The target is a bacterial catechol 2,3-dioxygenase-like lactoylglutathione lyase family enzyme.

Target sequence: MPQSLFLVTLVVDDYDRAKAFYCEALGFECLQDELQPEGKRWVVVKPKDGDGAAFLLAQAANEAQRAAIGNQTGGRVAFFLKTDNFARDHAAILAAGIRFQEEPRHEVYGTVAVFADPYGNTFDLIEHAAG

Starting minibinder sequence: GRRRRRRMTAEEEEEEEEVVELIEEFLELLEKYEGDFEYYIELLAKNIYNYYKGRGEYTLKDLKQAVKALIELAKQEAAQ

Predicted starting complex, target first:
Amino acid sequence: MPQSLFLVTLVVDDYDRAKAFYCEALGFECLQDELQPEGKRWVVVKPKDGDGAAFLLAQAANEAQRAAIGNQTGGRVAFFLKTDNFARDHAAILAAGIRFQEEPRHEVYGTVAVFADPYGNTFDLIEHAAG
Amino acid sequence: GRRRRRRMTAEEEEEEEEVVELIEEFLELLEKYEGDFEYYIELLAKNIYNYYKGRGEYTLKDLKQAVKALIELAKQEAAQ
Repeated sequence: MPQSLFLVTLVVDDYDRAKAFYCEALGFECLQDELQPEGKRWVVVKPKDGDGAAFLLAQAANEAQRAAIGNQTGGRVAFFLKTDNFARDHAAILAAGIRFQEEPRHEVYGTVAVFADPYGNTFDLIEHAAG
Repeated sequence: GRRRRRRMTAEEEEEEEEVVELIEEFLELLEKYEGDFEYYIELLAKNIYNYYKGRGEYTLKDLKQAVKALIELAKQEAAQ
């Protein structure tokens, strides 16, 4: 495999608060949590059994980074979470107490709805239409 | 969130009635379906408990959305 995008940086206010949301509420797996020099941590979380990129949780260290929390894409949907069973994962996310910003939409390309993490980072939960 | 012991507004009473009706529909589906919904029931119970304790920001509207999604999942499972 020549190249792949394997980590996406997510700027957060606190490593542990963010880790708790993604792993405990959203059901992601914490792959790494390693102390690094100068009090930084290498924290990697990924959807369980997922075949895509993981998040690198990066705690904001200055005002520009704090201002980017929840605003890395200027209000556009930041991430796309692919599922093989929309009804299952939609119900699990709602049951975990996470709000969707809309009712599910049934488009030609699939079923989709937007939810957000506590910072306002938006996700399309999407199940592609069968080919 | 509001404590259940206080007098509810008319809007809150109407929303609670809607949620109860949805829960009854879900339970009827579970009576006929042999799938595994225990995980979701545990999550709902935790969120309902937190609602009545006044913890966090979970609302009756959130509960309604979650139960609607479980009804859809149960229907999907029953159709297979």

All structures here are computed, and every effect on binding is a prediction drawn from them, not a measurement.

The first mutant, Y40L+L43Y+E57I+A66I, is predicted to bind far more weakly than the starting design, which remains the incumbent. In the starting binder, Tyr40 and Leu43 of helix 2 cover target Ala91, Ala92 and Ala95, Ala66 of helix 3 rests on target Leu94, and the backbone of loop residue Glu57 hydrogen-bonds to target Arg99. The mutant cannot be placed reliably on the target. Larger side chains at 43 and 66 may crowd the closely fitting helices, but no single substitution can be blamed.

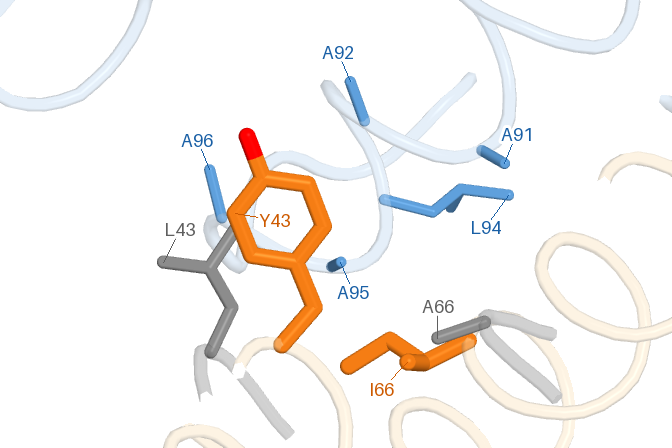
L43Y and A66I are overlaid on the earlier pose, with old side chains gray, new ones orange, and target Ala91, Ala92, Leu94 and Ala95 blue. The close-ups each come from a single predicted structure, whose polar contacts are dashed; only those that persist from model to model count as bonds in the text.

With L73D, predicted affinity decreases sharply. Binder Leu73, on helix 3, lies against target Ala87 and Arg88, and the aspartate mutant has no dependable binding geometry. Although a carboxylate could in principle pair with the arginine, the result suggests that this position is better served by nonpolar contact with the alanine and the arginine's hydrocarbon stem.

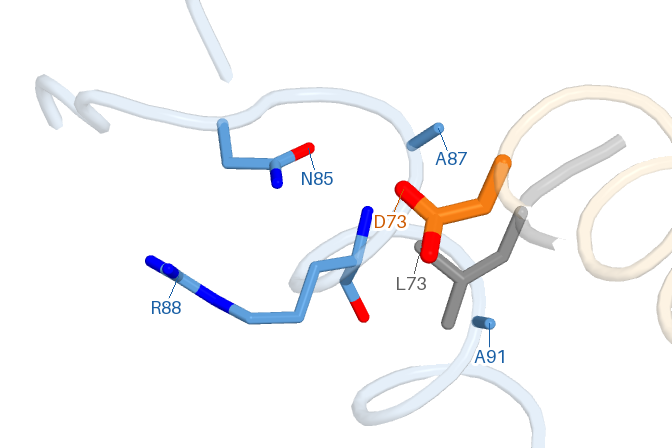
L73D is shown beside target Asn85, Ala87, Arg88 and Ala91.

D62Q+Q65V+A66F+L73F comes out far behind in the prediction. In the incumbent, Asp62 forms a salt bridge with target Arg99, while Gln65 touches target Leu94 and hydrogen-bonds to target Glu103. The substitutions remove that charge and that hydrogen-bonding group, and they put aromatic rings in place of binder Ala66 and Leu73. No convincing complex emerges, so lost polar contacts cannot be told apart from crowding.

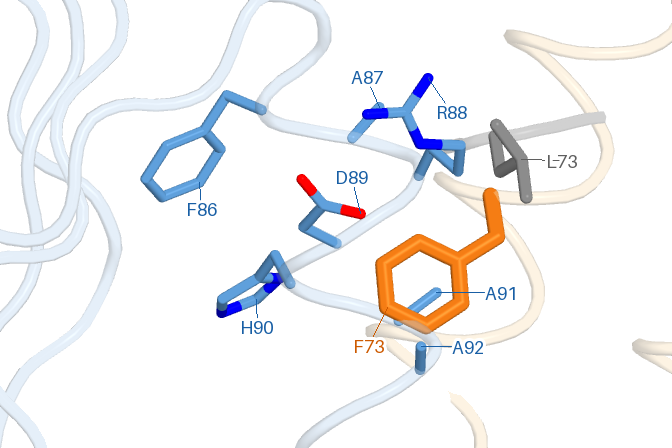
L73F is overlaid on the earlier pose, alongside the target stretch from Phe86 to Ala92.

N47H alone is predicted to bind much more weakly. Binder Asn47, on helix 2, hydrogen-bonds to the backbone of target Ala95, and with histidine there the binder's placement becomes uncertain. A plausible reading is that the ring is too bulky for a site so near the target's main chain.

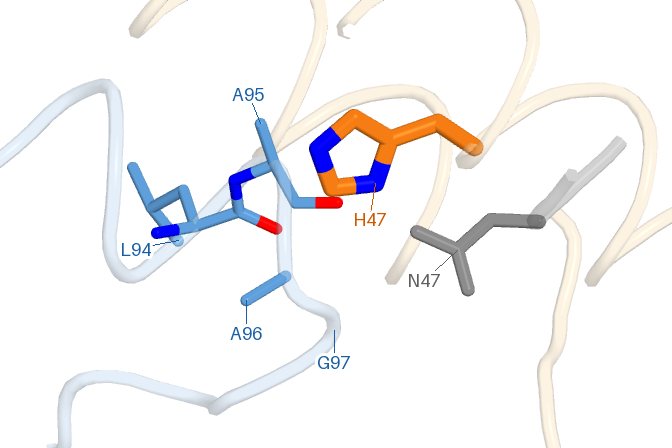
N47H is superimposed on the earlier pose near target Leu94, Ala95, Ala96 and Gly97.

Predicted affinity increases with A69S, and this mutant becomes the incumbent. Binder Ala69, on helix 3, touches target Ala91; serine keeps that contact, reaches target Ala87 and hydrogen-bonds to target His90. The hydroxyl seems to suit the site by supplying a polar partner with little extra bulk. The binder also shifts: its Tyr40 leaves target Ala91 and Ala92, its Leu43 moves from target Ala95 to Ala92, its Lys46 meets target Ala95, and its Asn47 gains a hydrogen bond to the backbone of target Ala91. The benefit may therefore reflect the new seating as well as the bond to the histidine.

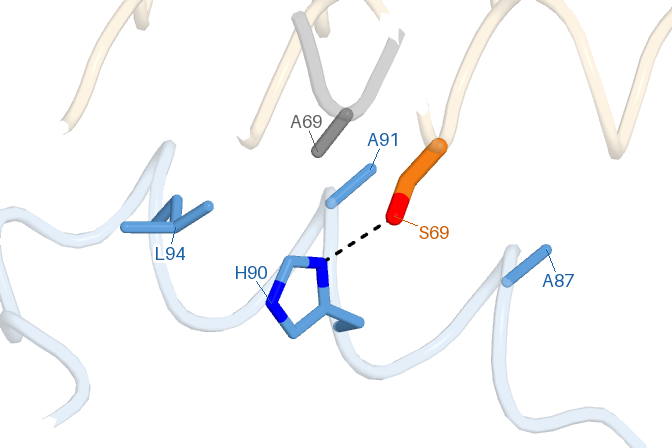
A69S is shown with target Ala87, His90, Ala91 and Leu94.

On this new incumbent, L43Y falls far behind in the prediction. Binder Leu43 touches target Ala92, and tyrosine extends that contact to target Ala91. The contacts do not explain the loss, but they do show that touching more of the target need not improve a design.

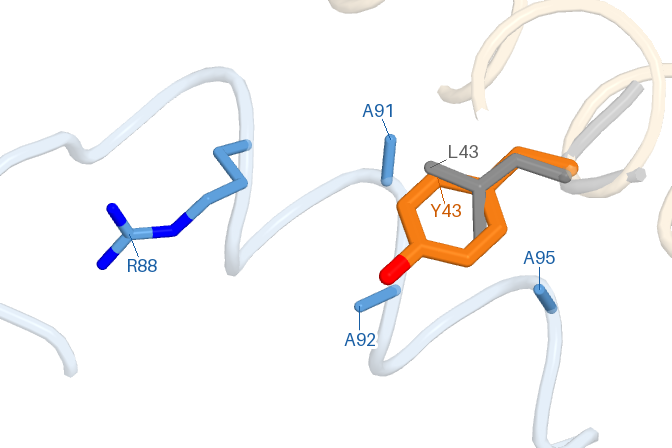
L43Y appears beside target Arg88, Ala91, Ala92 and Ala95.

K46E+N47D+E72W+L73H brings a large decrease in predicted affinity. In the incumbent, Lys46 lies against target Ala95, Asn47 hydrogen-bonds to the backbone of target Ala91 and Ala95, and Glu72 and Leu73 meet target Ala87 and Arg88, respectively. The mutant has no well-defined bound position. Aspartate cannot donate hydrogen bonds as asparagine does, and new negative charges may sit poorly near the carbonyls at the end of the target helix, though the helix 3 substitutions could matter as much.

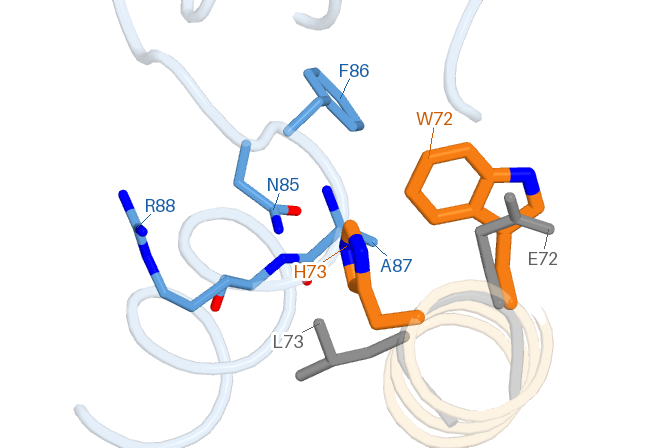
L73H and E72W are overlaid on the earlier pose next to target Asn85, Phe86, Ala87 and Arg88.

The mutant N50D+D62N+A66I+E72P is predicted to bind far more weakly, and its docking is unresolved. Binder Asn50, on helix 2, hydrogen-bonds to the backbone of target Leu94 and Ala95, a role that aspartate is unlikely to fill. D62N removes the charge paired with target Arg99, A66I adds a branched side chain against target Leu94, and E72P puts a helix-breaking proline in helix 3. Any of these could contribute.

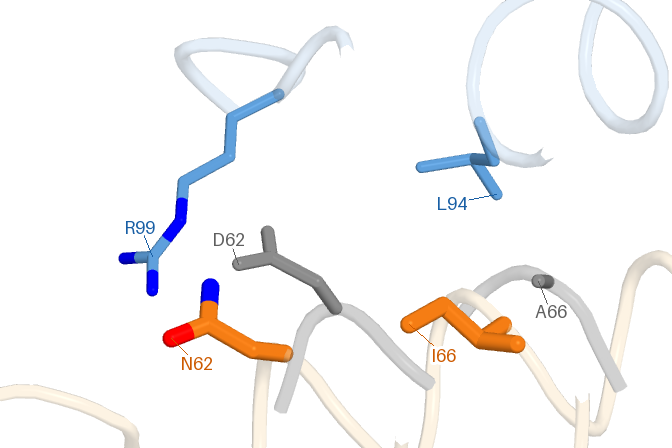
A66I and D62N are shown with target Leu94 and Arg99.

N47S+Q65S comes out ahead in the prediction, and both substitutions are carried forward. Binder Ser47 gives up the asparagine's hydrogen bonds and only grazes target Leu94 and Ala95. Binder Ser65 trades the glutamine's contact with target Glu103 for glancing contacts with target His90, Leu94, Glu103 and Pro104. The gains appear elsewhere: binder Leu43 regains target Ala95, and binder Tyr58 hydrogen-bonds to the backbone of target Leu94 and settles against target Gly97. Shorter side chains may thus let their neighbors fit more closely.

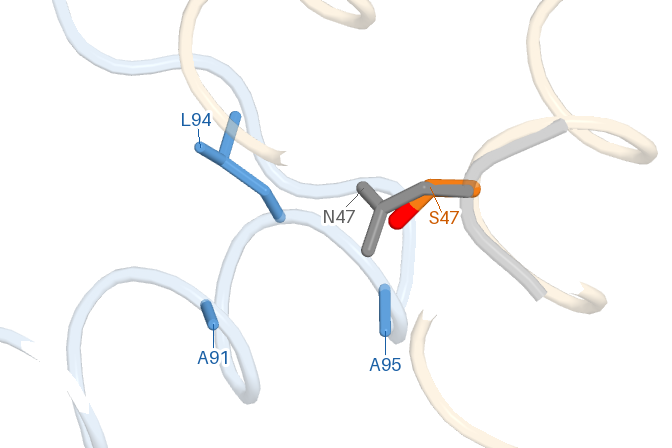
N47S is drawn with target Ala91, Leu94 and Ala95.

Predicted affinity decreases steeply with L43K+A66K. The incumbent's Leu43 and Ala66 make nonpolar contacts with target Ala95 and Leu94, respectively, and the double lysine mutant yields no trustworthy complex. Burying a long, charged side chain where an alanine fits is probably costly, although this pair does not separate the two positions.

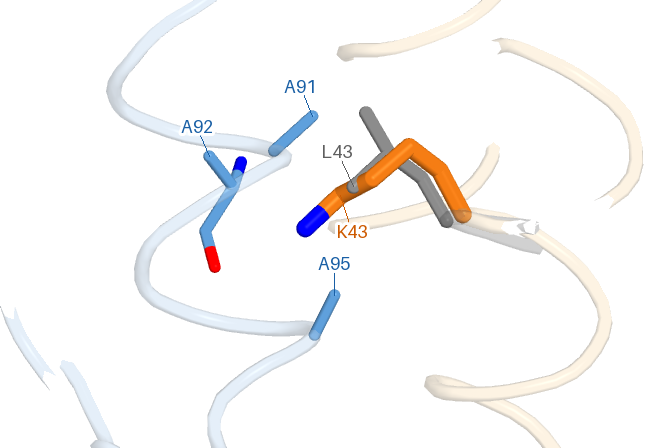
L43K is superimposed on the earlier pose beside target Ala91, Ala92 and Ala95.

Y58M+A66E is predicted to bind more weakly. In the binder's loop, Met58 keeps the tyrosine's contacts with target Leu94 and Gly97 and adds target Arg99, but loses the hydrogen bond to the Leu94 backbone. Binder Glu66 touches target Ala91 as well as Leu94, placing a charge against nonpolar side chains. Elsewhere, binder Leu43 and Leu73 gain alanine contacts, while binder Asn50 loses its bond to target Leu94 and binder Ser69 no longer nestles against target His90. Either substitution could be disturbing the fit.

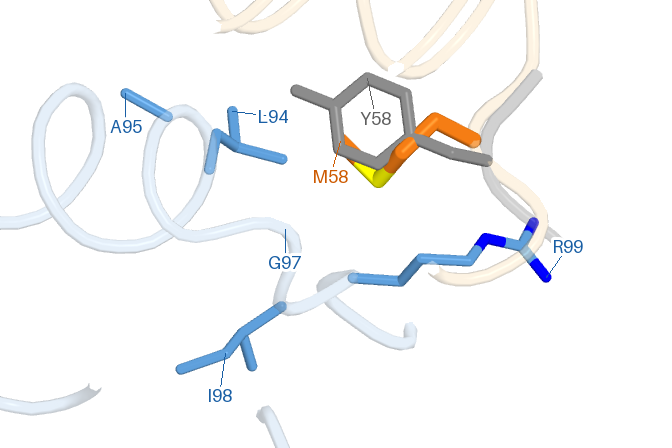
Y58M is shown among target Leu94, Ala95, Gly97, Ile98 and Arg99.

S47F+S69M lands far behind the incumbent in the prediction. Binder Ser47 only skims target Leu94 and Ala95, whereas binder Ser69 fits against target Ala87, His90 and Ala91 and hydrogen-bonds to the histidine. Both replacements are much larger, and methionine has no hydroxyl to keep that bond. The mutant lacks a credible bound arrangement, which is consistent with added bulk holding the helices apart.

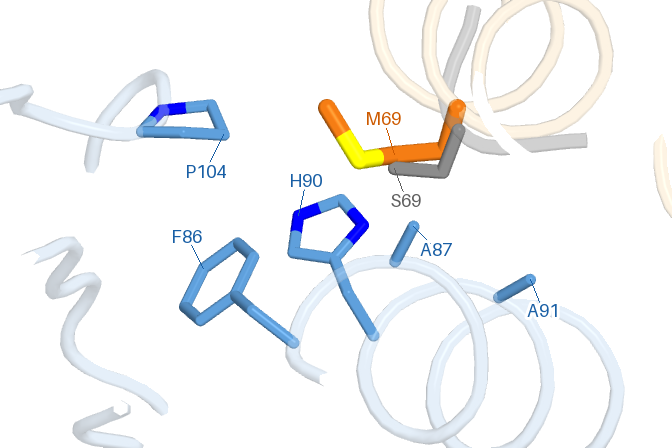
S69M appears with target Phe86, Ala87, His90, Ala91 and Pro104.

L43Y, now made on the incumbent carrying Ser47 and Ser65, leaves predicted affinity about the same and is not kept. Binder Leu43 touches target Ala95, while tyrosine spreads over target Ala91, Ala92 and Ala95 without evident benefit. The same substitution is very costly before N47S+Q65S, so its effect depends on its surroundings. Perhaps the smaller residue at binder position 47, one helical turn away, leaves room for the ring.

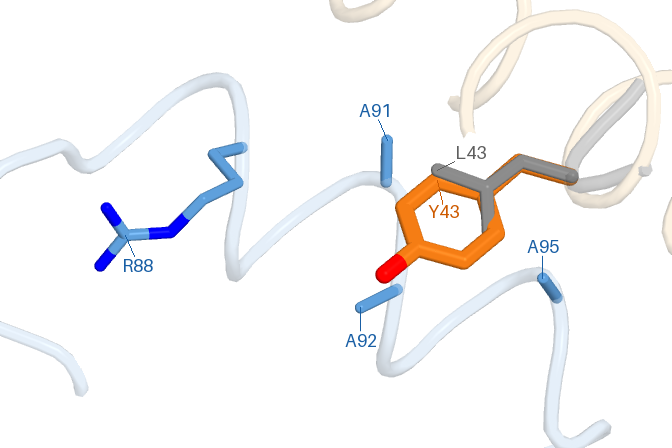
L43Y is drawn against target Arg88, Ala91, Ala92 and Ala95.

L43K+L73F comes out roughly level in the prediction, and the incumbent stays. Binder Lys43 preserves the leucine's contact with target Ala95, presumably through its methylene groups. Binder Phe73 keeps the contact with target Arg88 and adds target Asn85 and Ala87. Tolerance of lysine here points to A66K as the likelier problem in L43K+A66K, with the caveat that L73F could be offsetting a cost.

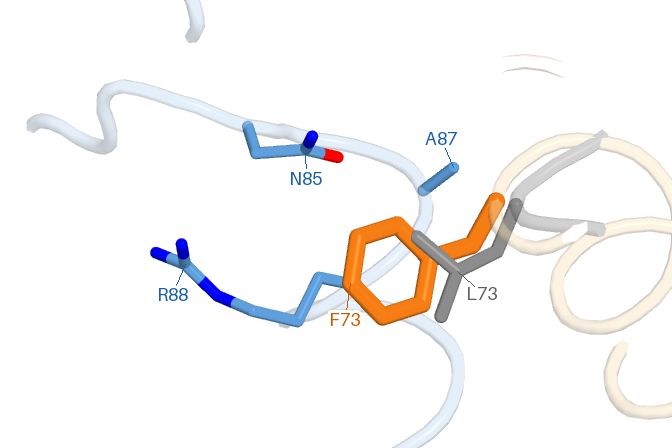
L73F is shown beside target Asn85, Ala87 and Arg88.

The loop mutant R55V+G56N+E57G+Y58F is predicted to bind more tightly and becomes the incumbent. Binder Arg55 and Gly56 have no persistent target contact, whereas Val55 brushes target Gly97 and Asn56 hydrogen-bonds to its backbone. Binder Gly57 retains the main-chain hydrogen bond to target Arg99. Binder Phe58 loses the tyrosine's bond to the backbone of target Leu94, but now lies against target Ile98 and Arg99 as well as Leu94 and Gly97. The two loops appear to fit together better, possibly helped by glycine's flexibility, and the credit belongs to the substitutions as a group.

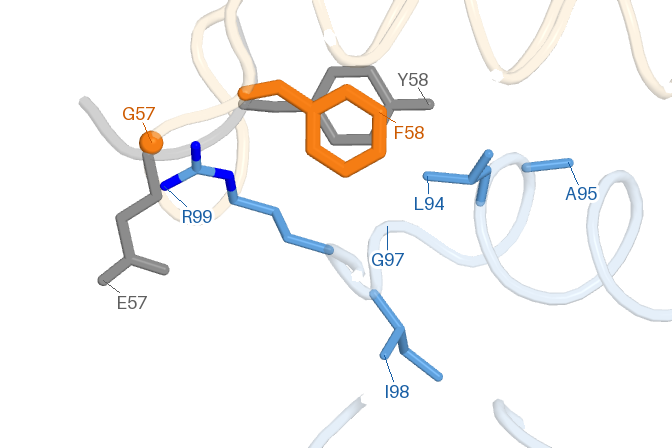
Y58F and E57G are shown with target Leu94, Gly97, Ile98 and Arg99.

With L70F, predicted affinity decreases. Leucine and phenylalanine at this helix 3 position both touch target Ala91, so the ring finds no new partner. Meanwhile binder Leu43 loses contact with target Ala92, and binder Ser69 loses its close fit against target His90. The larger side chain may act as a wedge between the helices.

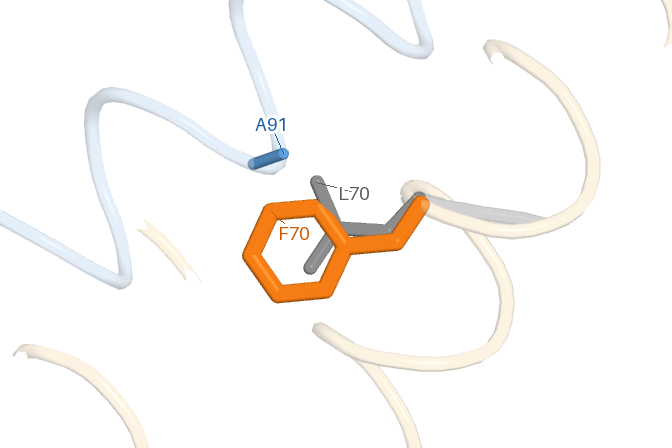
L70F is drawn next to target Ala91.

M8L+S65Q makes no appreciable difference to predicted affinity and is not carried forward. Binder position 8, on helix 1, has no consistent contact with the target as either residue, while Gln65 restores a contact with target Glu103. This hints that N47S matters more than Q65S in their joint gain, although the binder's loop has changed in between.

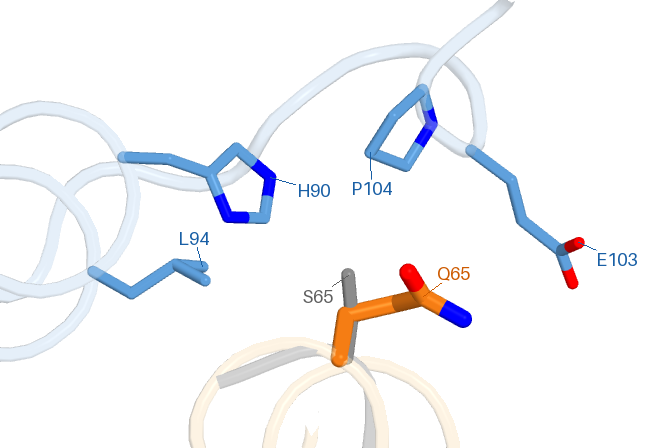
S65Q appears with target His90, Leu94, Glu103 and Pro104.

G57D is predicted to bind about as tightly as the incumbent, which is retained. The backbone of binder Gly57 hydrogen-bonds to target Arg99, whereas aspartate makes only marginal contact with that arginine and forms no salt bridge. Neither the glycine nor its hydrogen bond seems essential in this loop.

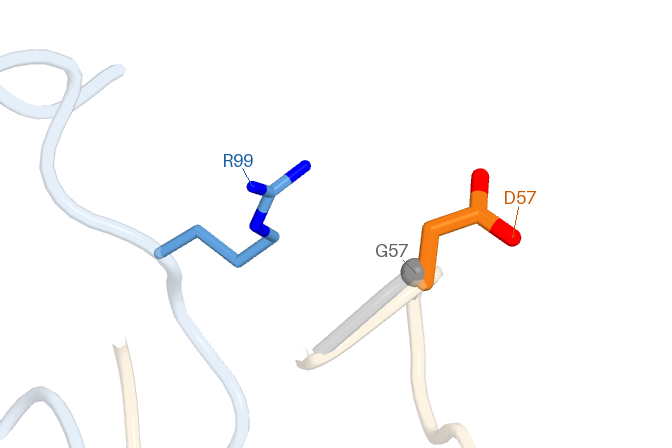
G57D is shown beside target Arg99.

The best design overall carries N47S+R55V+G56N+E57G+Y58F+Q65S+A69S. It is predicted to bind far more tightly than the starting design, and its interface is modeled with confidence.

Final sequence: GRRRRRRMTAEEEEEEEEVVELIEEFLELLEKYEGDFEYYIELLAKSIYNYYKGVNGFTLKDLKSAVKSLIELAKQEAAQ

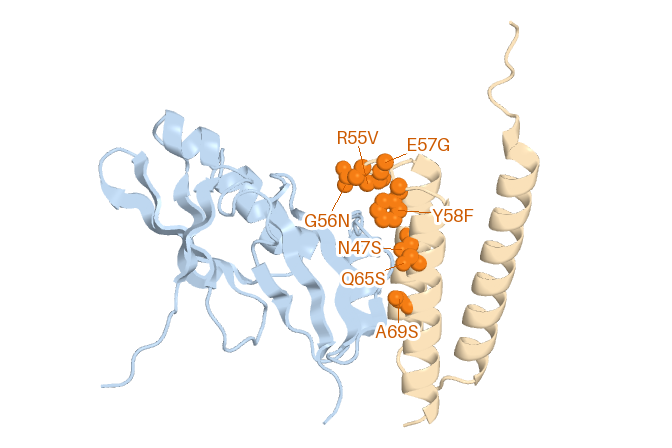
The whole final complex is shown with the target pale blue, the binder pale orange, and side chains that differ from the start as orange spheres.

The predictions favor a binder that lies close against the target's alanine-rich helix, from Ala87 to Ala95, and also engages the loop from Gly97 to Arg99. At the center, that means small binder side chains: Ala66 against target Leu94, Ser69 hydrogen-bonded to target His90, and serine at 47. Around them, binder Leu70 covers target Ala91, Leu43 and Lys46 meet target Ala95, and Leu73 rests on target Arg88. Position 43 appears to accept tyrosine or lysine in some backgrounds, 73 accepts phenylalanine alongside Lys43, and 65 takes serine or glutamine.

Toward the target loop, the favored design uses binder Asn50 and Asn56 to hydrogen-bond to the target backbone, Phe58 to span target Leu94 and Gly97 through Arg99, and Asp62 to form a salt bridge with that arginine. At the other end, binder Glu72 touches target Ala87 and binder Gln76 hydrogen-bonds to target Asn85. These roles rest on the modeled contacts, since none of these positions is changed alone.

The predictions most directly disfavor histidine at binder position 47, phenylalanine at 70 and aspartate at 73. Every mutant that enlarges binder Ala66 or removes the charge of binder Asp62 also falls behind, though always with other substitutions present. Overall, they favor compact side chains, well-placed neutral hydrogen bonds and a closely fitting loop over added bulk or charge between the helices.